Q: What chemical problem does this site pose?

A: The target, cysteine proteinase inhibitor 8-like isoform X2 from Centruroides, presents valines and a tryptophan among polar and charged groups. A binder must cover the greasy parts while giving their polar neighbours partners. All structures and outcomes here are computed, not measured.

Q: The target sequence is: MNSYLILLFLLLPCYVHSRMVGGWSKVKDPNASNIEELAKWSLAGMNDASGLELSQICKAETQVVAGVNYRISFLLREPGANNGKLLCEVKIFTQSWTNTKKLTTSNCEHTNVCLNNTITA

The starting minibinder is: SPMAEEIARAAAAGLQEIQNVIELRGGDDDDSEDELEALIEDVMLLTQSNAAYLTEKLAELLASQ

A model of the two together, with the target as the first chain:
Amino acid sequence: MNSYLILLFLLLPCYVHSRMVGGWSKVKDPNASNIEELAKWSLAGMNDASGLELSQICKAETQVVAGVNYRISFLLREPGANNGKLLCEVKIFTQSWTNTKKLTTSNCEHTNVCLNNTITA
Amino acid sequence: SPMAEEIARAAAAGLQEIQNVIELRGGDDDDSEDELEALIEDVMLLTQSNAAYLTEKLAELLASQ
Repeated sequence: MNSYLILLFLLLPCYVHSRMVGGWSKVKDPNASNIEELAKWSLAGMNDASGLELSQICKAETQVVAGVNYRISFLLREPGANNGKLLCEVKIFTQSWTNTKKLTTSNCEHTNVCLNNTITA
Repeated sequence: SPMAEEIARAAAAGLQEIQNVIELRGGDDDDSEDELEALIEDVMLLTQSNAAYLTEKLAELLASQ
């Protein structure tokens, strides 16, 4: 392999790291199917979500590292209820090429509304 | 071979994850220059990370011959 090509591949990570690496970026449509699937998937790993169902997705963000961190906030409700019961925020790490998907954090509070600042860095 | 199948699977999975990020973050005229730059940088990082995994698996395949 050409030495210049090797050097170019080695230099690419340096250029990517010149900005604050892994900043959180807002998902333009948090109701996208892959966001909904991740939120529903996360419920099985959340003690506070037992017996509840996804009501509404409030916000989603991505943070690209060596894979993708998702930060998703959503409302959970009692089955059949019109109103939410819990506002939860989860972080999920994915790296598809290694078949990795991990719920890394979850936190819930008792409220039935999405809050503009429920997602923190 | 099983390793060759794993390399092909991992390449396809990496491309799909990159495509998902692009669809979630980009694709309209309202993107600011900063949003587009961050997306491009993030795609480059994902591409390199997937390529590093593929390179490692290819080296393992070659060493097993």

In the first round, what happens to binding with L to A at binder position 45?

A: It is predicted to improve. On the second helix, leucine rests against target V64 and V65, whereas alanine only grazes V64. Lost contact does not explain a gain, though a smaller side chain may let the helix settle better. This variant becomes the current lead.

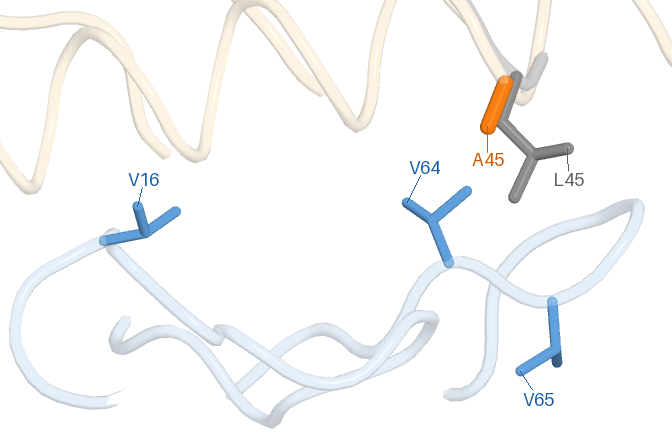
L to A at position 45 near target V64 and V65, with the old side chain gray, the new orange and target residues blue. Each close-up shows one of several predicted models, with close polar atoms joined by dashes; some don't hold up in repeat predictions, and the text doesn't count them.

Q: Does the binder hold on more tightly with E to G at position 6, R to K at 9, E to R at 17 and E to R at 37?

A: Seemingly not; its predicted grip loosens greatly, with no reliable pose. In the lead's first helix, R9 hydrogen-bonds to target S96, W97 and N99, and E17 to target T94 and S96. Disrupting that network is a plausible cause.

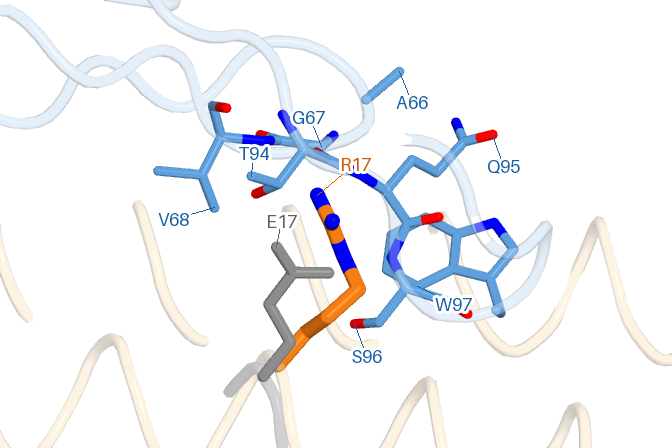
E to R at position 17, overlaid on the earlier pose, near target T94 and S96.

Q: Rate this set for affinity: E to R at position 17, G to A at 27, D to E at 42 and S to D at 49.

A: Strongly negative, the prediction says, and placement is uncertain. Binder S49 lies against target A66 and W97, where a charge may be unwelcome, but the other substitutions could equally be responsible.

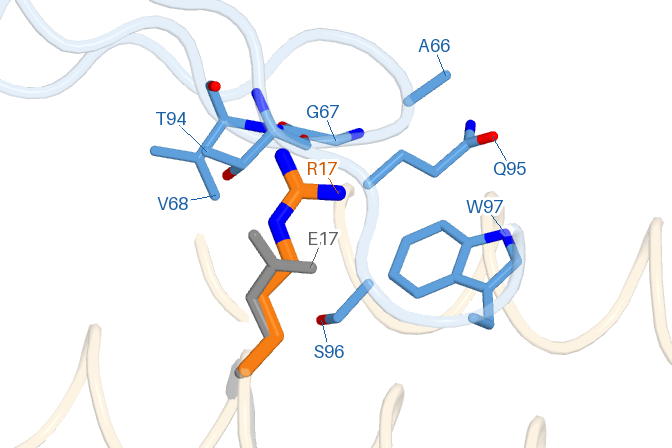
E to R at position 17, superposed on the earlier pose, beside target V68 and S96.

Q: True or false: binding weakens with E to M at position 17, R to K at 25, E to D at 37 and E to R at 41.

A: True, it is predicted to bind far less well, without a dependable pose. Methionine cannot reproduce binder E17's hydrogen bonds, and lysine may miss those R25 makes to target S25 and T62.

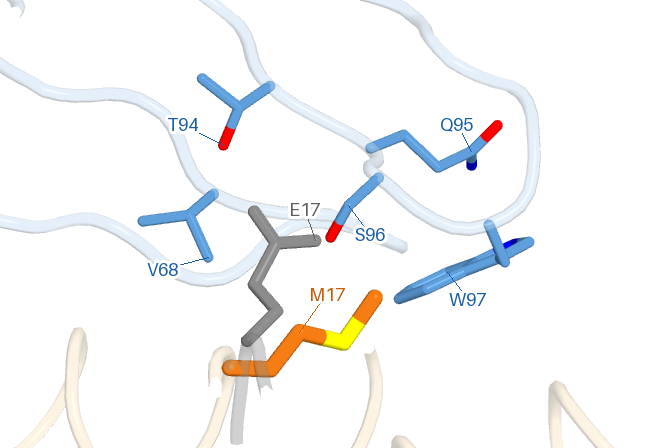
E to M at position 17, laid onto the earlier pose, near target T94 and S96.

Q: Judge G to M at position 27, D to S at 34, D to M at 42 and Y to H at 53: does binding drop?

A: Yes, predicted binding drops steeply, and no convincing pose emerges. The set removes binder D42's salt bridge to target R19 and shrinks the ring covering target W97 and T98. Either might matter.

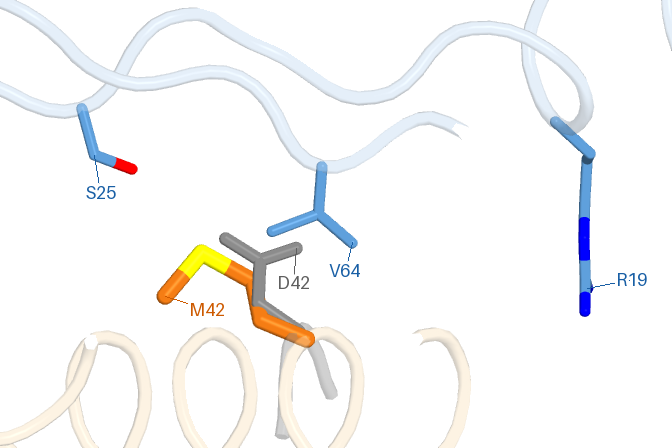
D to M at position 42, with target R19 and V64.

Q: Claim: with only D to E at position 42, the variant and the current lead bind about equally. True or false?

A: False; the variant is predicted to bind worse. Glutamate still meets target V64 but loses the bridge to R19, and binder R25 lets go of target T62. The charge is unchanged, so length appears to matter.

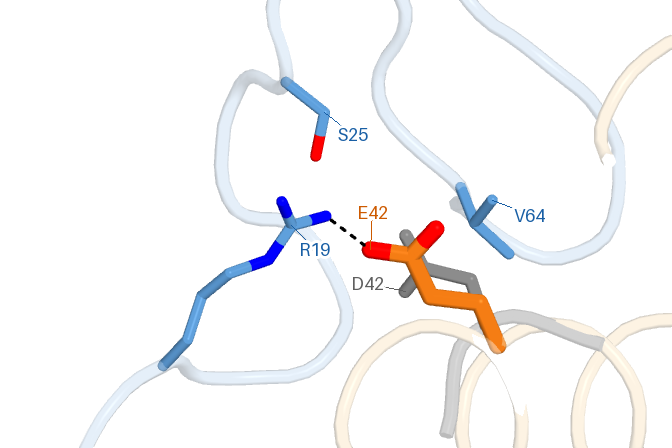
D to E at position 42, with target R19 and V64.

Q: What happens with E to R at position 6, R to K at 9, A to G at 13 and L to E at 24?

A: Predicted binding gets weaker. Binder E24 keeps leucine's contact with target V27 and I35 and adds hydrogen bonds to N34 and Y70. However, K9 loses arginine's bonds and G13 hardly reaches target S96, which may outweigh those additions.

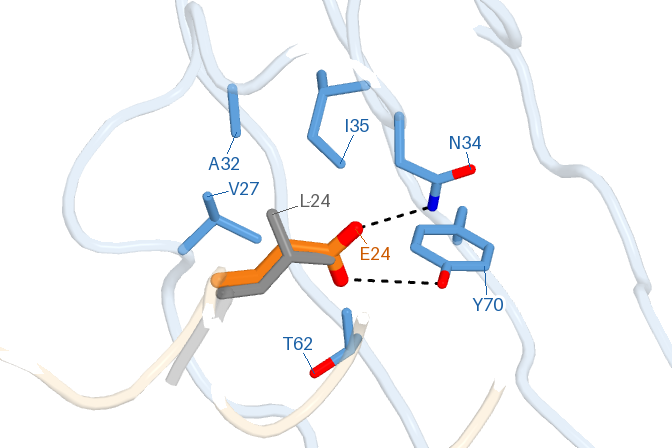
L to E at position 24, among target V27, N34, I35 and Y70.

Q: Is the hold tighter with R to E at position 9, E to Q at 17, D to A at 42 and A to L at 45?

A: Seemingly not; the modelled hold is much looser. Binder Q17 preserves the hydrogen bonds to target T94 and S96, and L45 regains hydrophobic contact. But E9 finds no steady partner and A42 cannot pair with target R19, making those likelier culprits.

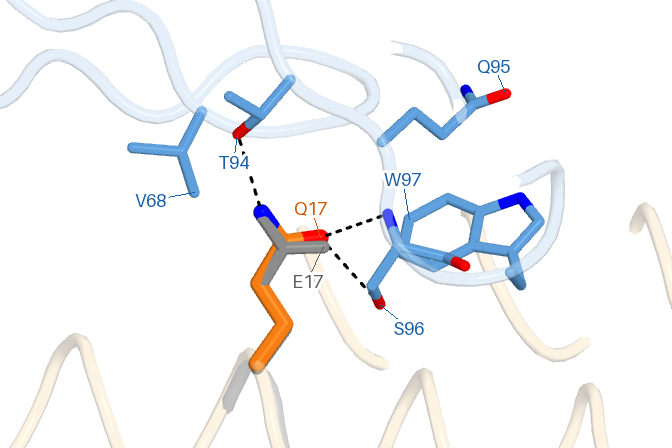
E to Q at position 17 near target T94 and S96, with the old binder laid onto the new pose.

Q: Rate R to N at position 9, G to I at 14, V to M at 21 and N to Y at 50.

A: Very negative for predicted affinity, with no trustworthy pose. Binder G14 and N50 border target W97, and V21 touches target V68. Enlarging them could crowd the interface, while asparagine lacks R9's reach.

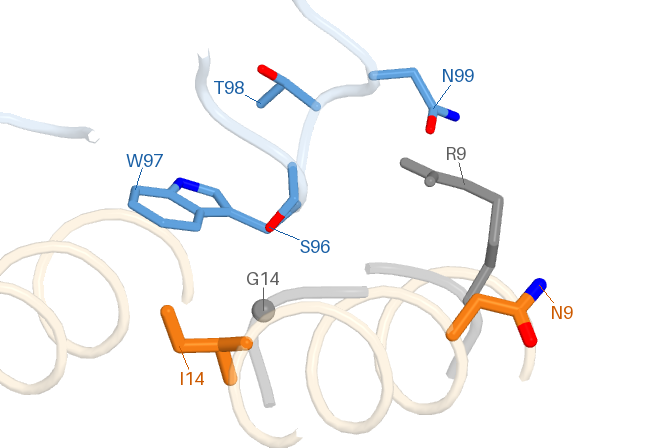
R to N at position 9 and G to I at 14, near target W97 and N99.

Q: True or false: with T to I at position 47, the binder no longer binds as well as the current lead.

A: False; it is expected to bind about as well. Neither side chain on this part of the second helix steadily touches the target. The lead stays unchanged.

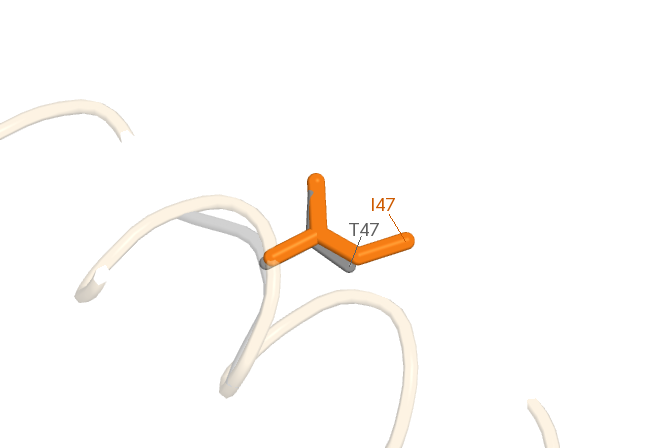
T to I at position 47, with no target residue close enough to draw.

Q: Judge R to H at position 25, A to Y at 38, L to S at 46 and Y to Q at 53: does binding drop?

A: Yes, sharply in the prediction, which cannot place the binder confidently. Binder L46 and Y53 both cover target W97, and smaller polar replacements probably leave it exposed. Histidine may also fall short of R25's partners.

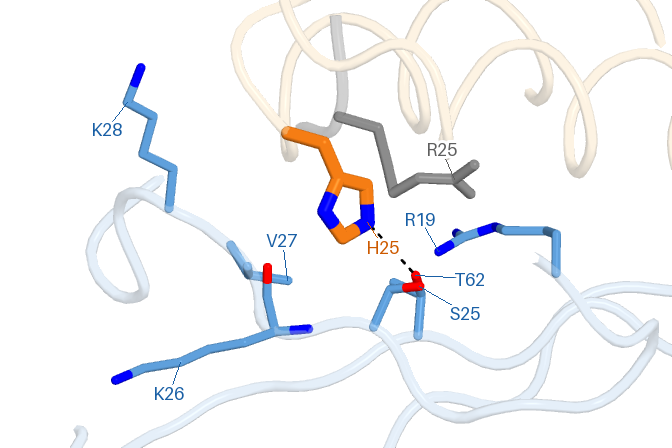
R to H at position 25, near target S25 and T62.

Q: Claim: D to T at position 42 leaves binding about equal. True or false?

A: False; computed binding is far worse, and the pose is unresolved. Threonine has no charge to offer target R19, and its branching suits helices poorly. Since glutamate also loses ground, aspartate's combination of charge and short length seems important.

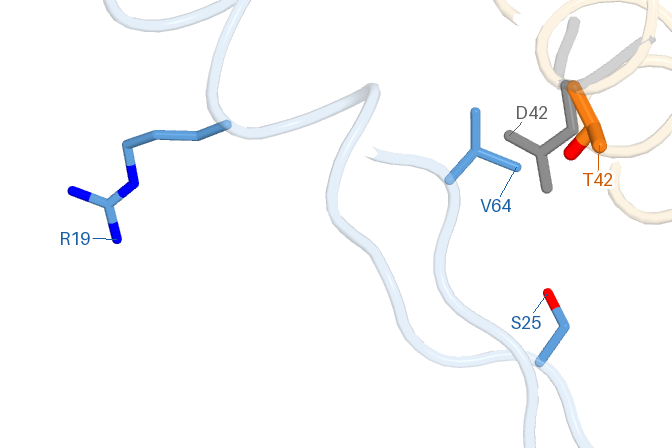
D to T at position 42, beside target R19 and V64.

Q: What happens with L to Q at position 46?

A: Predicted binding gets much weaker. Leucine nestles among target V64, G67, V68 and W97. Glutamine hydrogen-bonds to the G67 backbone but loses V68, and binder R25 releases target T62. The new bond apparently cannot repay burying an amide in a greasy patch.

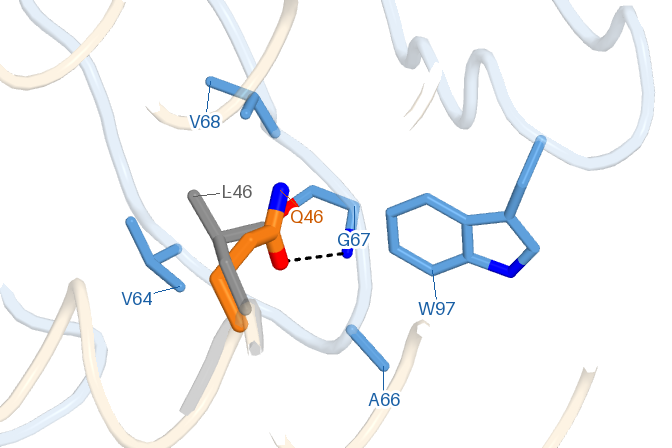
L to Q at position 46, among target V64, G67, V68 and W97.

Q: Does the variant with A to V at position 38 grip more tightly?

A: Seemingly not; its predicted grip stays similar. At the interface's edge, a faint touch on target R19 becomes one on S25. Binder D28 gains contact with target K28, while E17 eases away from target T94. The substitution is not kept.

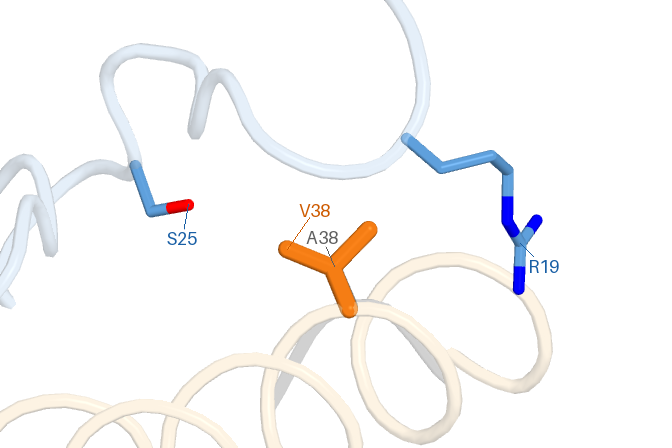
A to V at position 38, near target R19 and S25.

Q: Rate M to E at position 3, E to Q at 17, A to Q at 38 and T to I at 47.

A: Positive for predicted affinity, and all four enter the current lead. Binder Q17 keeps glutamate's hydrogen bonds to target T94 and S96, perhaps with a lower cost of shedding water. Q38 brushes target M20 and S25, D28 gains contact with target K28, and positions 3 and 47 make no steady contact. No single substitution can take the credit, and Q17 also appears in an earlier losing set.

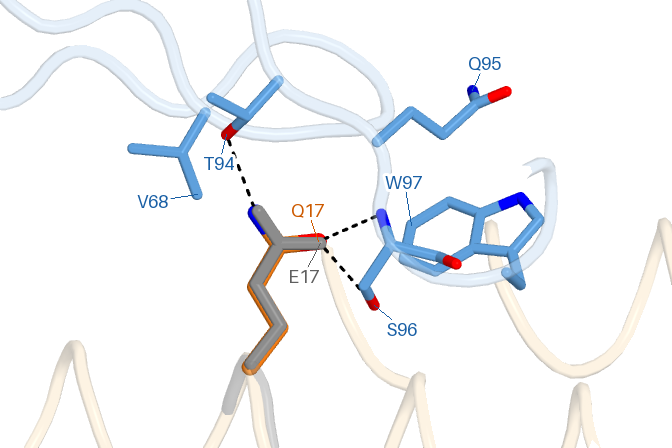
E to Q at position 17, beside target V68, T94 and S96.

Q: True or false: with Y to A at position 53, the binder binds less well than the current lead.

A: True, far less well by prediction. Tyrosine lies against target W97 and T98, whereas alanine scarcely reaches W97. Binder A13 also loses its backbone hydrogen bond to target S96, suggesting that the ring steadies this whole end of the interface.

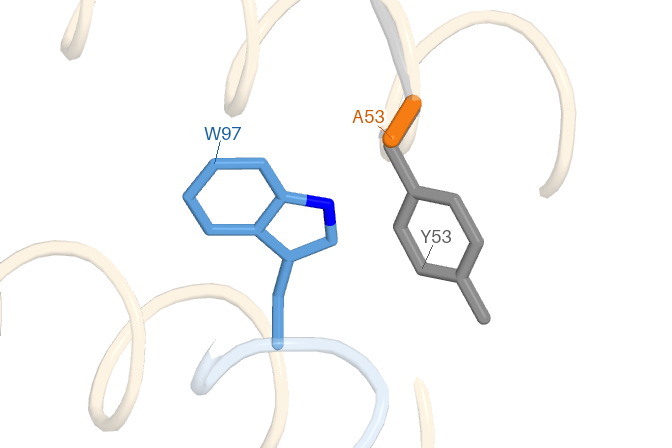
Y to A at position 53 beside target W97, with the old binder laid onto the new pose.

Q: Judge A to R at position 12, R to Q at 25, E to R at 41 and N to L at 50: does binding drop?

A: Yes, predicted binding drops. Binder Q25 still bonds to target S25 and T62, and L50 still meets target W97. But reversing the charge at 41 removes a salt bridge to target R19, and A13's backbone bond to target S96 disappears. Both may contribute.

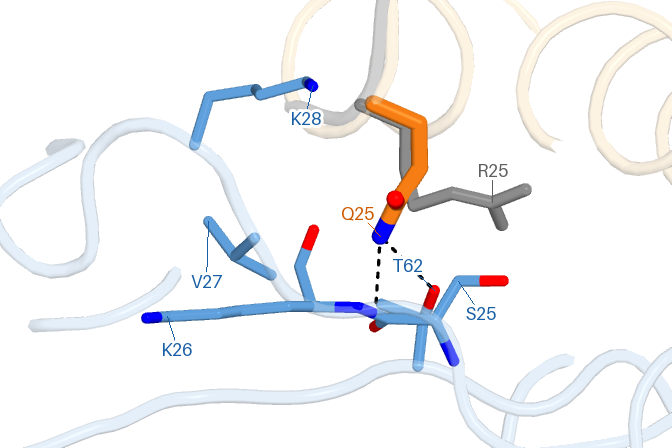
R to Q at position 25, near target S25 and T62.

Q: Claim: R to K at position 9, D to E at 28, L to F at 46 and N to P at 50 leave binding about equal. True or false?

A: False; the variant is predicted to bind far worse, with no credible pose. Proline could kink the second helix beside target W97, and phenylalanine may overfill leucine's space. Binder R9's hydrogen bonds and D28's salt bridge to target K28 are also at risk.

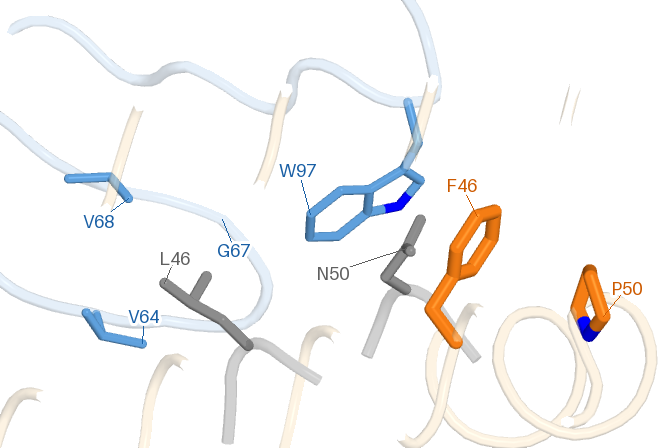
L to F at position 46 and N to P at 50, overlaid on the earlier pose, near target V64 and W97.

Q: What happens with D to E at position 29?

A: Nothing really; predicted binding is roughly unchanged. This loop position has no steady target partner either way, although binder L24 picks up contact with target Y70. The substitution is not kept.

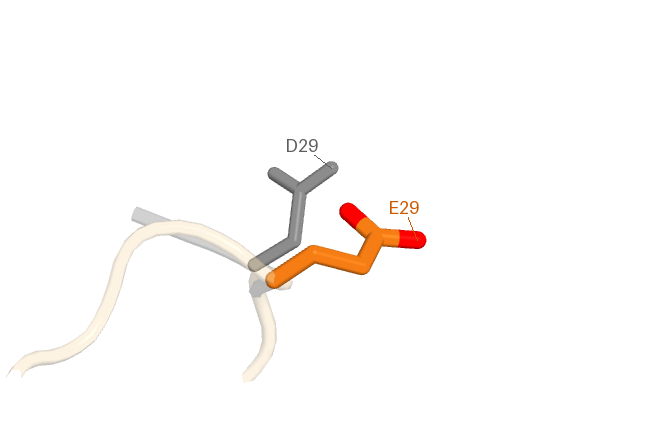
D to E at position 29, with no target residue near enough to show.

Q: Which design comes out best?

A: The lead from round 15, carrying E3, Q17, Q38, A45 and I47. It has a confidently modelled interface and is predicted to bind far better than the start.

Its sequence is: SPEAEEIARAAAAGLQQIQNVIELRGGDDDDSEDELEQLIEDVMALIQSNAAYLTEKLAELLASQ

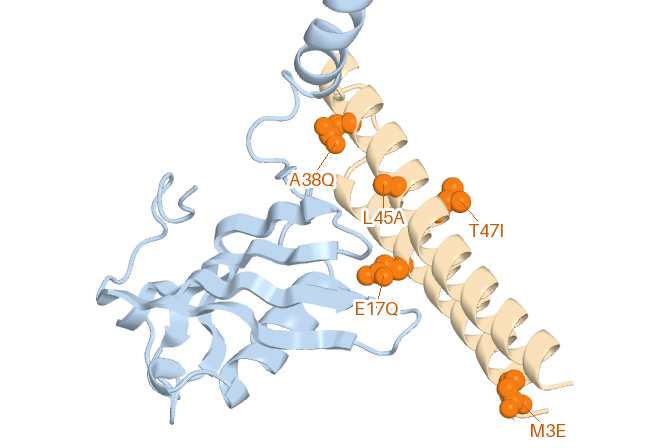
The final complex, with the target pale blue, the binder pale orange and side chains differing from the start as orange spheres.

Q: What does this target want from a binder?

A: The predictions favor hydrophobic cover around target W97, with leucine at binder position 46 and a large ring, here tyrosine, at 53. They also favor short aspartate at 42 and small alanine at 45, both near target V64. Single substitutions support each of these.

Other preferences rest on contacts and combined substitutions, so they are less certain. Binder R9 and Q17 supply hydrogen bonds along target T94 to N99. L24 covers target V27 and I35, while R25 bonds to target S25 and T62. Acidic side chains meet the target's positive charges, with binder D28, D31 and E35 at K28, and E37 and E41 at R19. In the best design, these last two form the bridges to R19 in place of D42.

Binder positions 29, 38 and 47 tolerate the modest changes tried alone. The predictions argue against burying a polar group at 46, stripping the ring from 53, or lengthening or neutralizing the side chain at 42.